# Mutations in a nanobody raised against a DCC-family oxidoreductase

## The site and the starting design

The most distinctive feature of this site was an exposed phenylalanine on the target, a flat, greasy aromatic ring with acidic and basic residues around it. The target was the putative DCC family thiol-disulfide oxidoreductase YuxK from Actinomycetota, and the sequence used may be one domain of it. The binder was a nanobody, a single antibody domain that makes contact mainly through its three variable loops (CDR1 to CDR3). All structures and binding outcomes below were computed, not measured, and would need to be confirmed by experiment.

Target sequence: MIAGRPLLVFDGDCAFCTTWARRGQRWLGLEHVEPWQFLDLDELGLTQDECEQAVQWVTDDGDHCAAEFAVIASLRHAGGVWAVLGSVMALPGIRQLAGVVYRLVAKYRHKLPGGTPACSLPRVDPD

Starting nanobody sequence: QVQLVESGGGLVQAGGSLRLSCAASGITLSTYNDGWYRQAPGKERELVAGIKSKGNKIYYADSVKGRFTISRDNAKNTVYLQMNSLKPEDTAVYYCAALRLLPYLTLYWGQGTQVTVSS

Co-folded model of the target and the binder:
């Protein structure tokens, strides 16, 4: 259990992923955002394959979710306007679109620039 | 009171070497995942190298593989980063970090040491 403090887990070998995980951390005020390479995945109930395929959100009671669901969960945790956006993304239709976009971005992530100054919320789109 | 104190940074010419040290007090590094992060101006903090408490599992970022070596001396409670064949793009502030998940997530940072690699 992570002592009541959720954790966002990203792929540290991916410059695009690192850039957006850290920007998201600052924007949403997330206390714990760490690369899977620095973590004991067995203690989190995660595998390396899961973390390489998608970002992971580990809840304070030890459950985890991935991809668009992790993005939604992090937004809802942040509260305020971010939580409204997270709730909108959770709506039927919009969630499925977010999942499609996430998978497209994940497929091409190693071709994406790692330092774009985009002002968008944690998105999985190409720039 | 927990402290991580980095040392060994400085100015070096490209192709040169530096050895960073991180001495810990107030915690036992062998029970933590220990690592080195770096942050160049205008860029995000990134994990450079790590050594996990469980087993002898070591990680290096692709940009430093074969050039940097992380090690830990448990008797001195110190983690090292040997940086060889330094390049100007290695210029950054290097931070020592110690992370443990259980019983609760704890992450300690050093104050950072500047490494500058001139061409």
């Amino acid at each position: 259990m992570i002592a009541g403090r959720p954790l966002l887990v990203f792929d540290g070998d991916c410059a695009f992923c690192t850039t957006w995980a850290r920007r998201g951390q600052r924007w949403l005020g997330l206390e714990h955002v760490e690369p899977w390479q620095f973590l004991d995945l067995d203690e989190l109930g995660l595998t390396q394959d899961e973390c390489e395929q998608a970002v992971q959100w580990v809840t304070d009671d030890g459950d985890h979710c991935a991809a668009e669901f992790a993005v939604i969960a992090s937004l809802r945790h942040a509260g305020g306007v971010w939580a409204v956006l997270g709730s909108v993304m959770a709506l039927p239709g919009i969630r499925q679109l977010a999942g499609v976009v996430y998978r497209l971005v994940a497929k091409y992530r190693h071709k994406l620039p790692g330092g774009t100054p985009a002002c968008s919320l944690p998105r999985v789109d190409p720039d | 009171q927990v402290q991580l104190v980095e040392s060994g940074g400085g100015l070096v010419q490209a192709g040169g070497s530096l050895r960073l040290s991180c001495a810990a007090s107030g915690i036992t590094l062998s029970t933590y995942n220990d690592g080195w992060y770096r942050q160049a101006p205008g860029k995000e903090r990134e994990l450079v190298a790590g050594i996990k408490s469980k087993g002898n599992k070591i990680y290096y970022a692709d940009s430093v593989k074969g050039r940097f070596t992380i090690s830990r001396d448990n008797a001195k409670n110190t983690v090292y980063l040997q940086m060889n064949s330094l390049k100007p793009e290695d210029t950054a502030v290097y931070y020592c970090a110690a992370l443990r998940l259980l019983p609760y997530l704890t992450l300690y940072w050093g104050q950072g040491t500047q490494v500058t690699v001139s061409s």

Residues were numbered sequentially along each chain, so nanobody positions do not follow a standard antibody scheme.

The phenylalanine was target residue F38. In the starting model, binder residues L47 (framework), A97 and L99 (both CDR3) packed against it. N33 in CDR1 also lay on F38, and its side chain hydrogen-bonded to the F38 backbone and to target D40. Framework Y37 touched the same ring and hydrogen-bonded to target E34.

Charge and polarity shaped the surroundings. Binder K54 (CDR2) formed salt bridges with target D42 and E43, and binder E44 (framework) paired with target R26. K52 (CDR2) hydrogen-bonded to the backbone of target L39, while Y59 (CDR2) hydrogen-bonded to target D13. Further along CDR3, L101 packed on target D40 and L44, L102 on E43, Y104 on A3, and L105 on I2, L7 and H32.

## L105N

The first variant replaced L105, near the end of CDR3, with asparagine. Once L105N was in the sequence, affinity was predicted to be lower than that of the starting design. L105 had packed on target I2, L7 and H32, a largely greasy patch. N105 kept its packing on H32 and added a hydrogen bond to it, but contact with I2 and L7 was gone. The likely reason is polarity: asparagine offers little to aliphatic neighbours, and the new hydrogen bond did not appear to compensate. The starting design remained the current lead.

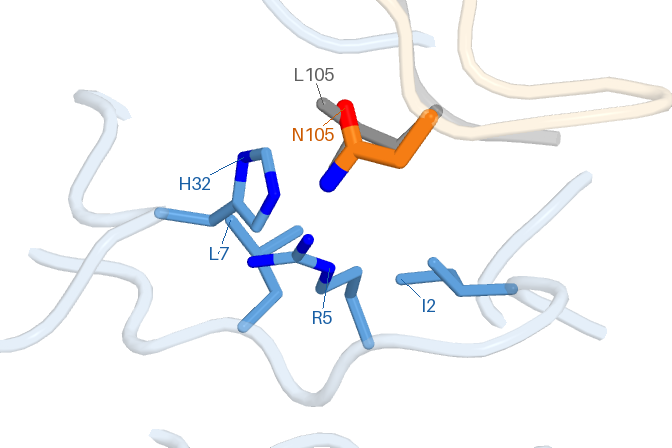
Close-up of L105N, with the old side chain in gray, the new one in orange and target residues I2, R5, L7 and H32 in blue. Throughout, dashed lines are the polar contacts of just the one model drawn; the description keeps to bonds found in a majority of the models.

## N33I and L107G

This variant joined N33I, in CDR1, with L107G, at the end of CDR3. The double mutant was classified, by prediction, as strongly affinity-reducing. In the current lead, N33 hydrogen-bonded to the F38 backbone and to D40 and lay against the F38 ring, whereas L107 made only marginal contact with target E34. The model of the variant gave no dependable placement, so its new contacts could not be read. Isoleucine cannot form the side-chain hydrogen bonds that asparagine made, which may have contributed, but the mutations were not separated and neither can be blamed alone. The lead was unchanged.

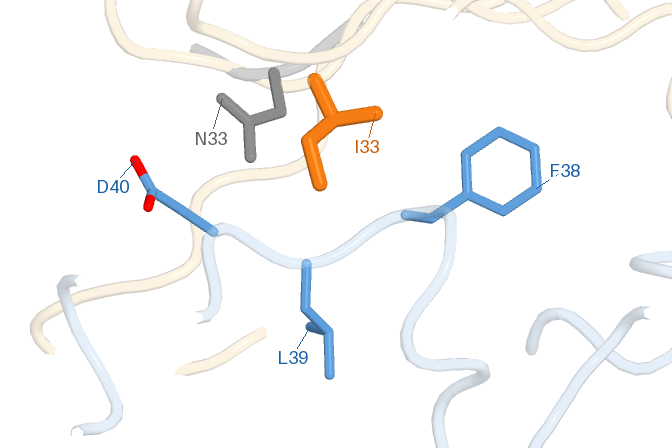
Close-up of N33I, with target residues F38, L39 and D40.

## L102R and Y104M

Two neighbouring CDR3 positions changed together here: L102 to arginine and Y104 to methionine. Against the current lead, L102R with Y104M was a likely win on predicted binding. L102 had packed its greasy side chain against target E43, an acidic residue. R102 formed a salt bridge with E43 instead, a better match of charge. At the other position, Y104 had packed on target A3, and M104 made only slight contact there. The exchange at 102 offers the more natural explanation, but this is an inference, because the pair was not tested apart. Both mutations were carried forward, and the current lead now held R102 and M104.

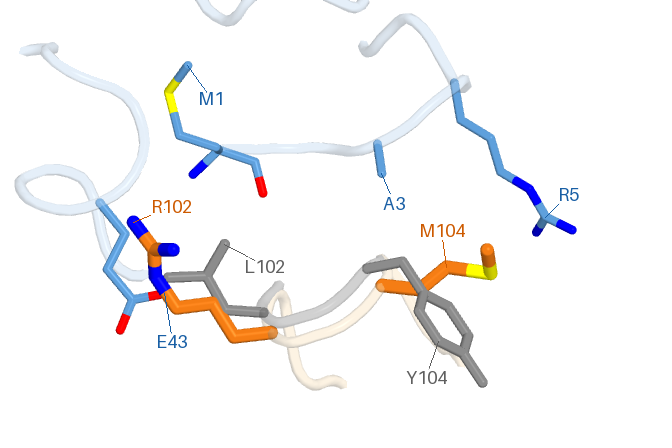
Close-up of L102R and Y104M, with target residues M1, A3, R5 and E43.

## G35V

G35, in CDR1, sat at the edge of the F38 contact and scarcely met the ring. The variant placed valine there. The consequence of G35V for complex formation with the target was predicted to be a large loss. No reliable pose emerged, so the contacts do not show what failed. Glycine has no side chain, and one plausible reading is that the position lacked room for valine's branched one. G35 was retained.

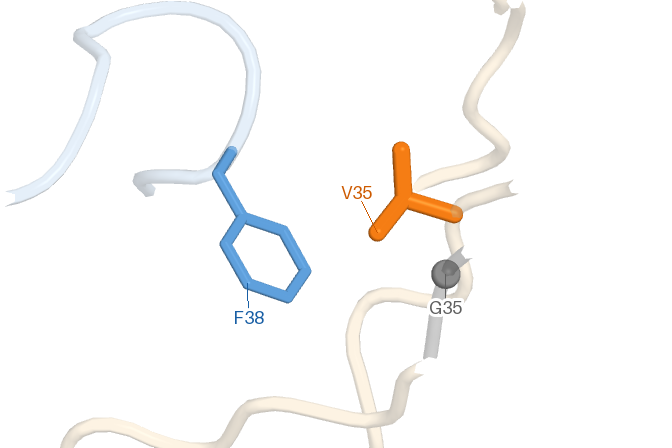
Close-up of G35V, with target residue F38.

## R102H

This variant revisited the arginine at position 102 in CDR3, exchanging it for histidine. R102H was predicted to make binding no different from that of the current lead. The salt bridge from R102 to target E43 gave way to a hydrogen bond and packing from H102 on the same residue. Both side chains can make a polar interaction with an acidic partner, which may be why the prediction barely moved. The lead kept its arginine.

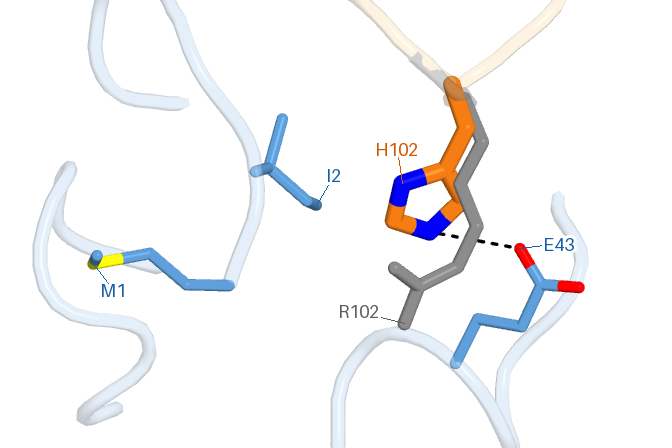
Close-up of R102H, with target residues M1, I2 and E43.

## G35L and L99I

Here G35L in CDR1 was combined with L99I in CDR3. Under this pair, the interface with the target was predicted to become far weaker. L99 had packed on target E34, F38 and L39, while G35 had only grazed F38. The variant had no trustworthy pose, so the fate of these contacts is unknown. Leucine at 35 again put bulk where glycine had none, a possible cause that also fits G35V. L99I was a milder change, from one greasy side chain to another of equal size, but its own effect was not isolated. Neither mutation was kept.

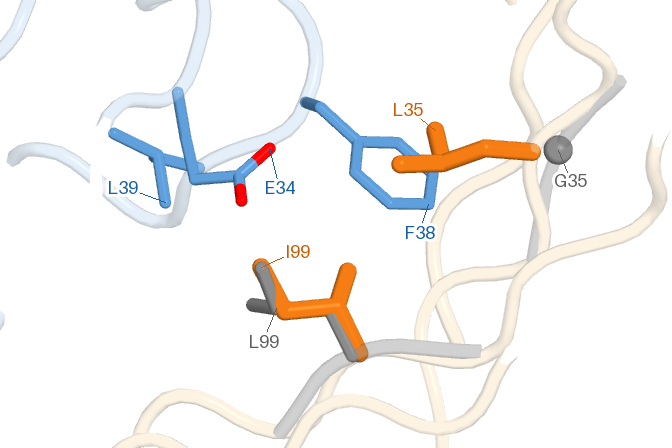
Close-up of L99I and G35L laid onto the earlier design's pose, with target residues E34, F38 and L39.

## M104L and L105N

This variant changed adjacent CDR3 residues, M104 to leucine and L105 to asparagine. Once M104L and L105N were both in the sequence, affinity was predicted to be lower than the current lead's. L104 made only slight contact with target A3 and G4, much as M104 had with A3. N105 still packed on H32 but no longer on L7. Elsewhere, L99 lost its packing on E34, L101 its packing on D40, and R102 its salt bridge with E43. Placing a polar side chain beside L7 is a likely contributor, though this pair alone could not show whether M104L also mattered. The lead stood.

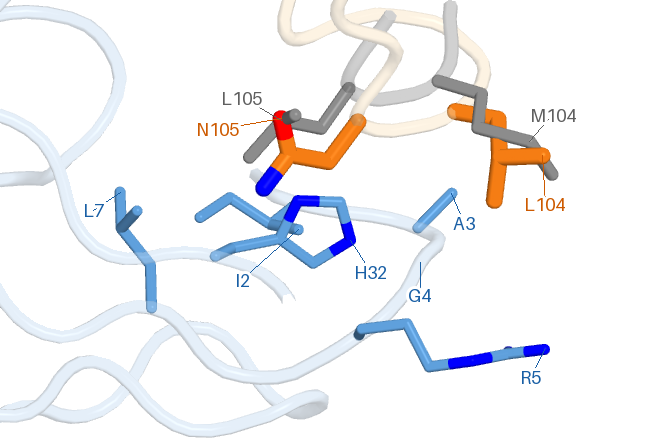
Close-up of L105N and M104L, with target residues I2, A3, G4, R5, L7 and H32.

## L105N in the R102 and M104 background

L105N was next placed alone in the current lead. The mutant was classified, by prediction, as affinity-reducing. N105 again held its packing on H32 and gave up L7. L101 gained packing on target L39 but lost D40, and L99 no longer packed on E34. This variant isolated the mutation: asparagine at 105 was enough to lower predicted binding without M104L, as it had been in the starting design. The simplest inference remains that this patch favours a greasy side chain over a polar one. L105 stayed.

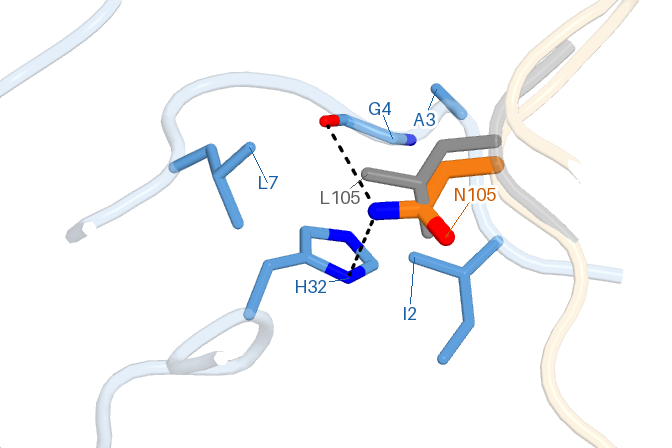
Close-up of L105N in the updated background, with target residues I2, A3, G4, L7 and H32.

## G35W

At CDR1 position 35, this variant introduced tryptophan, the largest of the natural side chains and an aromatic one that might in principle stack on F38. Against the current lead, G35W was a likely loser on predicted binding, by a wide margin. No confident arrangement of the complex was obtained, so no stacking could be confirmed or excluded. As with valine, the likely difficulty was bulk at a position occupied by glycine. The lead was unchanged.

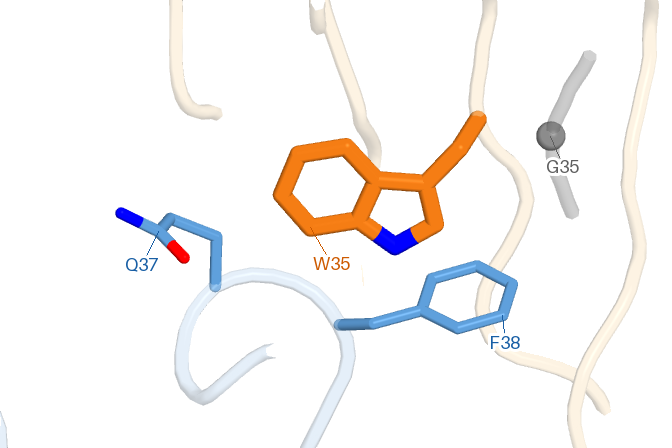
Close-up of G35W, with target residues Q37 and F38.

## G35S and L101Y

This pair combined G35S in CDR1, a small polar replacement, with L101Y in CDR3. Its consequence for complex formation with the target was predicted to be a large loss. L101 had packed on target D40 and L44. Tyrosine is bulkier and carries a hydroxyl group, but the model offered no dependable view of where it went. Even serine adds a side chain at 35, so G35S may have contributed, yet the pair leaves the responsibility undivided. Both positions reverted to the lead's residues.

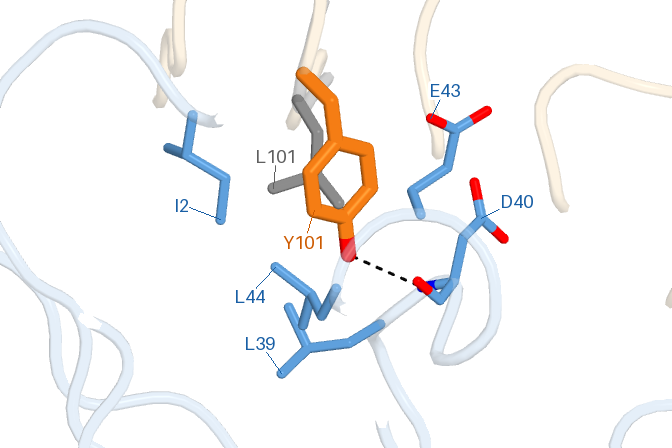
Close-up of L101Y, with target residues I2, L39, D40, E43 and L44.

## N33R

N33 in CDR1 was changed on its own, to arginine. N33R was predicted to make binding much weaker. This time the contacts were visible, and at the mutated position they looked richer. R33 hydrogen-bonded to the backbone of target Q37, F38 and L39 and packed on F38, L39 and D40. R102 also gained a hydrogen bond to the E43 backbone, and L101 gained packing on E43. Against this, K52 lost its hydrogen bond to the L39 backbone, L99 its packing on E34, and L101 its packing on D40. The larger side chain may have disturbed its neighbours, but the contacts do not fully account for so large a drop. N33 was retained.

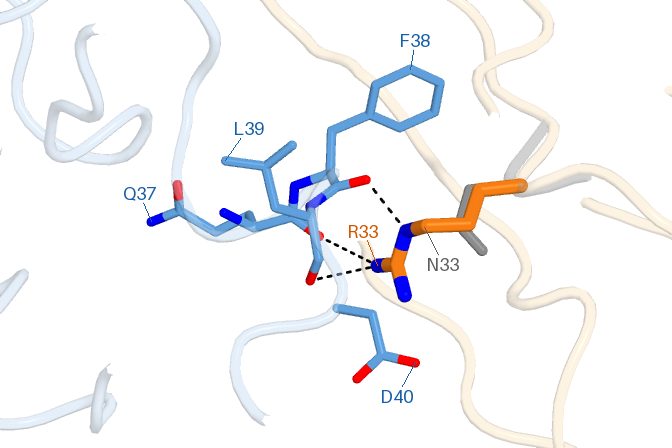
Close-up of N33R, with target residues Q37, F38, L39 and D40.

## P103V

P103, between R102 and M104 in CDR3, was replaced by valine. Under P103V, the interface with the target was predicted to become weaker. The local contact hardly changed, since both residues only skimmed target A3. The visible difference lay next door, where R102 lost its salt bridge with E43. Proline is more rigid than valine, so the exchange may have altered how the loop presented R102, though this is only an inference. P103 stayed in the lead.

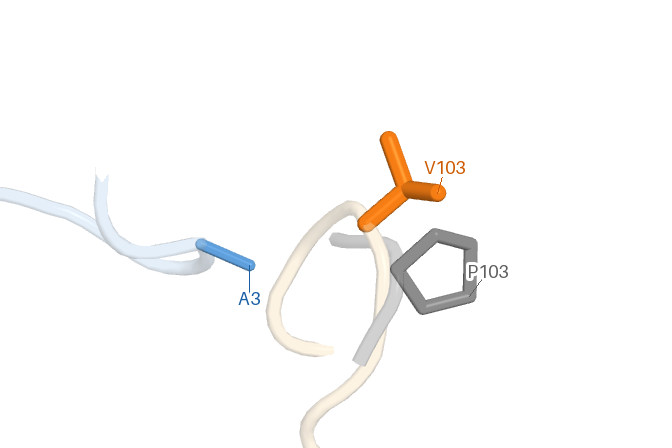
Close-up of P103V, with target residue A3.

## L105P

This variant put proline at position 105 in CDR3. Once L105P was in the sequence, affinity was predicted to be lower than the current lead's. L105 had packed on target L7 and H32, whereas P105 packed on I2 instead. L99 also lost E34, L101 lost D40, and R102 lost its salt bridge with E43. Proline is nonpolar but smaller than leucine, so it may have filled the patch less well. L105 was kept.

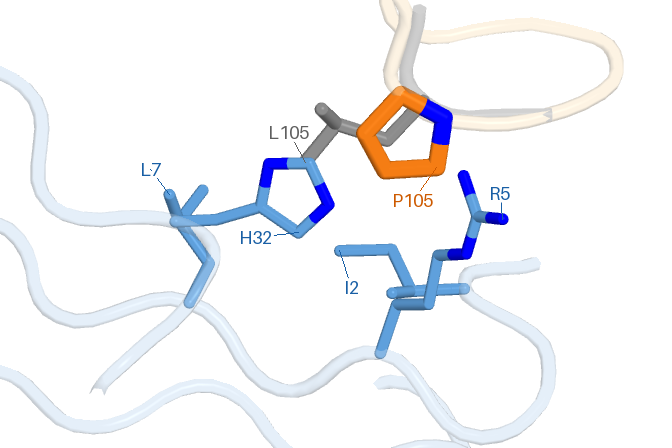
Close-up of L105P, with target residues I2, R5, L7 and H32.

## L99F and L101Y

Two CDR3 leucines became aromatic together, L99 as phenylalanine and L101 as tyrosine. The double mutant was classified, by prediction, as strongly affinity-reducing. In the lead, L99 packed on E34, F38 and L39, and L101 on D40 and L44. No reliable pose was available for the variant. Both replacements were larger than leucine, and crowding is a possible cause, but the contacts cannot confirm it and the effects were not separated. The lead held.

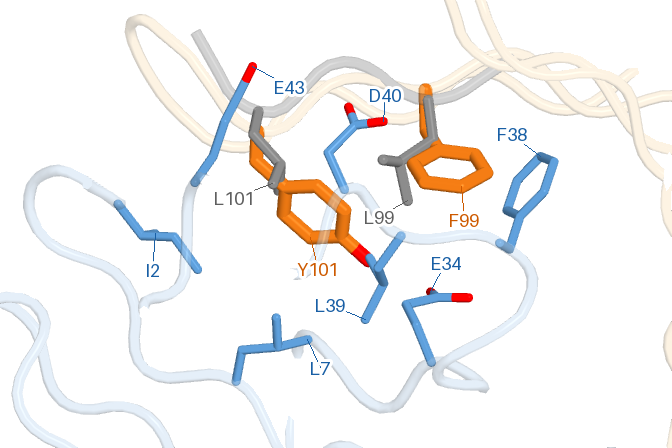
Close-up of L101Y and L99F laid onto the earlier design's pose, with target residues I2, L7, E34, F38, L39, D40 and E43.

## L105I

Position 105 in CDR3 next received isoleucine, an isomer of leucine that branches closer to the backbone. Against the current lead, L105I was a likely win on predicted binding. I105 packed on target I2, L7 and H32, where L105 had reached only L7 and H32. The backbones of I105 and P103 each formed a hydrogen bond with the backbone of A3. Y37 lost its hydrogen bond to E34, and L101 its packing on D40, so the improvement was not a matter of gains alone. A greasy side chain of the same size, but different shape, probably suited the patch better. L105I was carried forward.

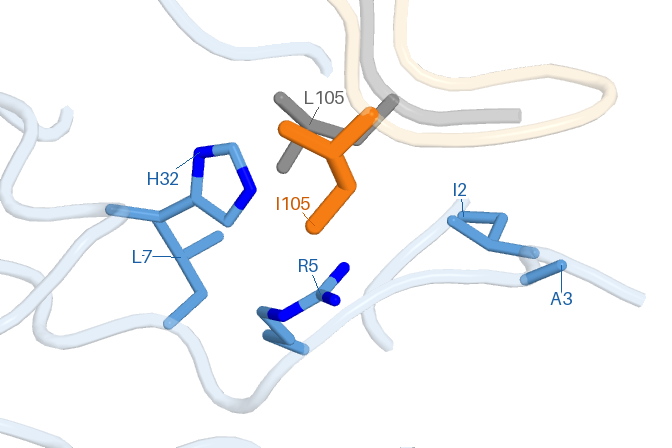
Close-up of L105I, with target residues I2, A3, R5, L7 and H32.

## The resulting design

The best design overall carried L102R, Y104M and L105I, and its binding was predicted to be far stronger than that of the starting nanobody. Confidence in its modelled interface was moderate.

Final nanobody sequence: QVQLVESGGGLVQAGGSLRLSCAASGITLSTYNDGWYRQAPGKERELVAGIKSKGNKIYYADSVKGRFTISRDNAKNTVYLQMNSLKPEDTAVYYCAALRLRPMITLYWGQGTQVTVSS

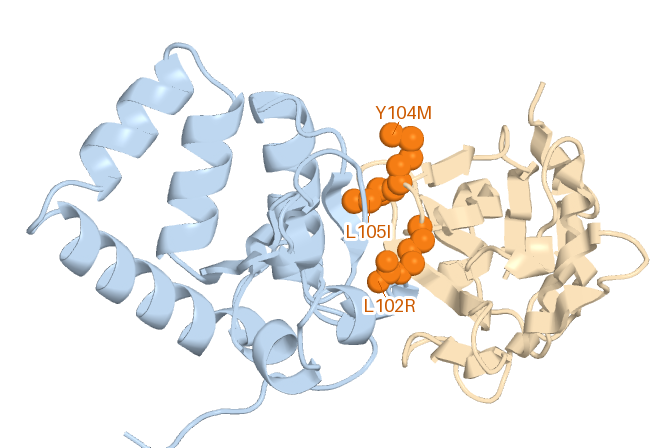
The whole final complex, with the target in pale blue, the binder in pale orange and the side chains that differ from the start shown as orange spheres.

## What this target wants from a binder

The predictions favoured a nanobody that covered F38 with greasy residues and met the surrounding charges with opposite ones. In the final model, L47, A97 and L99 lay on F38, and N33 packed there while hydrogen-bonding to its backbone. Asparagine is the residue to keep at 33: arginine alone was predicted to be far worse despite added contacts, and isoleucine failed in company with L107G.

Position 35 favoured glycine. Valine and tryptophan each brought a large predicted loss alone, and leucine and serine did so within pairs, so side chains there are best avoided.

At position 105, the I2, L7 and H32 patch called for a greasy side chain of sufficient size. Isoleucine was predicted to be better than leucine, while asparagine and proline were both worse. At 102, a side chain able to engage acidic E43 was favoured, with arginine and histidine about equal. The benefit of L102R itself remains tied to Y104M. Proline at 103 was preferred to valine.

Leucine is the cautious choice at 99 and 101, although their replacements were tested only in combinations. K52, K54, E44 and Y59 also made polar or charged contacts in the final model, with the L39 backbone, E43, R26 and D13 respectively. They were never varied, so keeping them is prudent rather than proven. Binder D62 lay near target D13, a pairing of like charges that also went untested.

Finally, a contact tally is a poor guide by itself. N33R gained contacts and was predicted to bind much more weakly, while L105I lost some and was predicted to bind more strongly.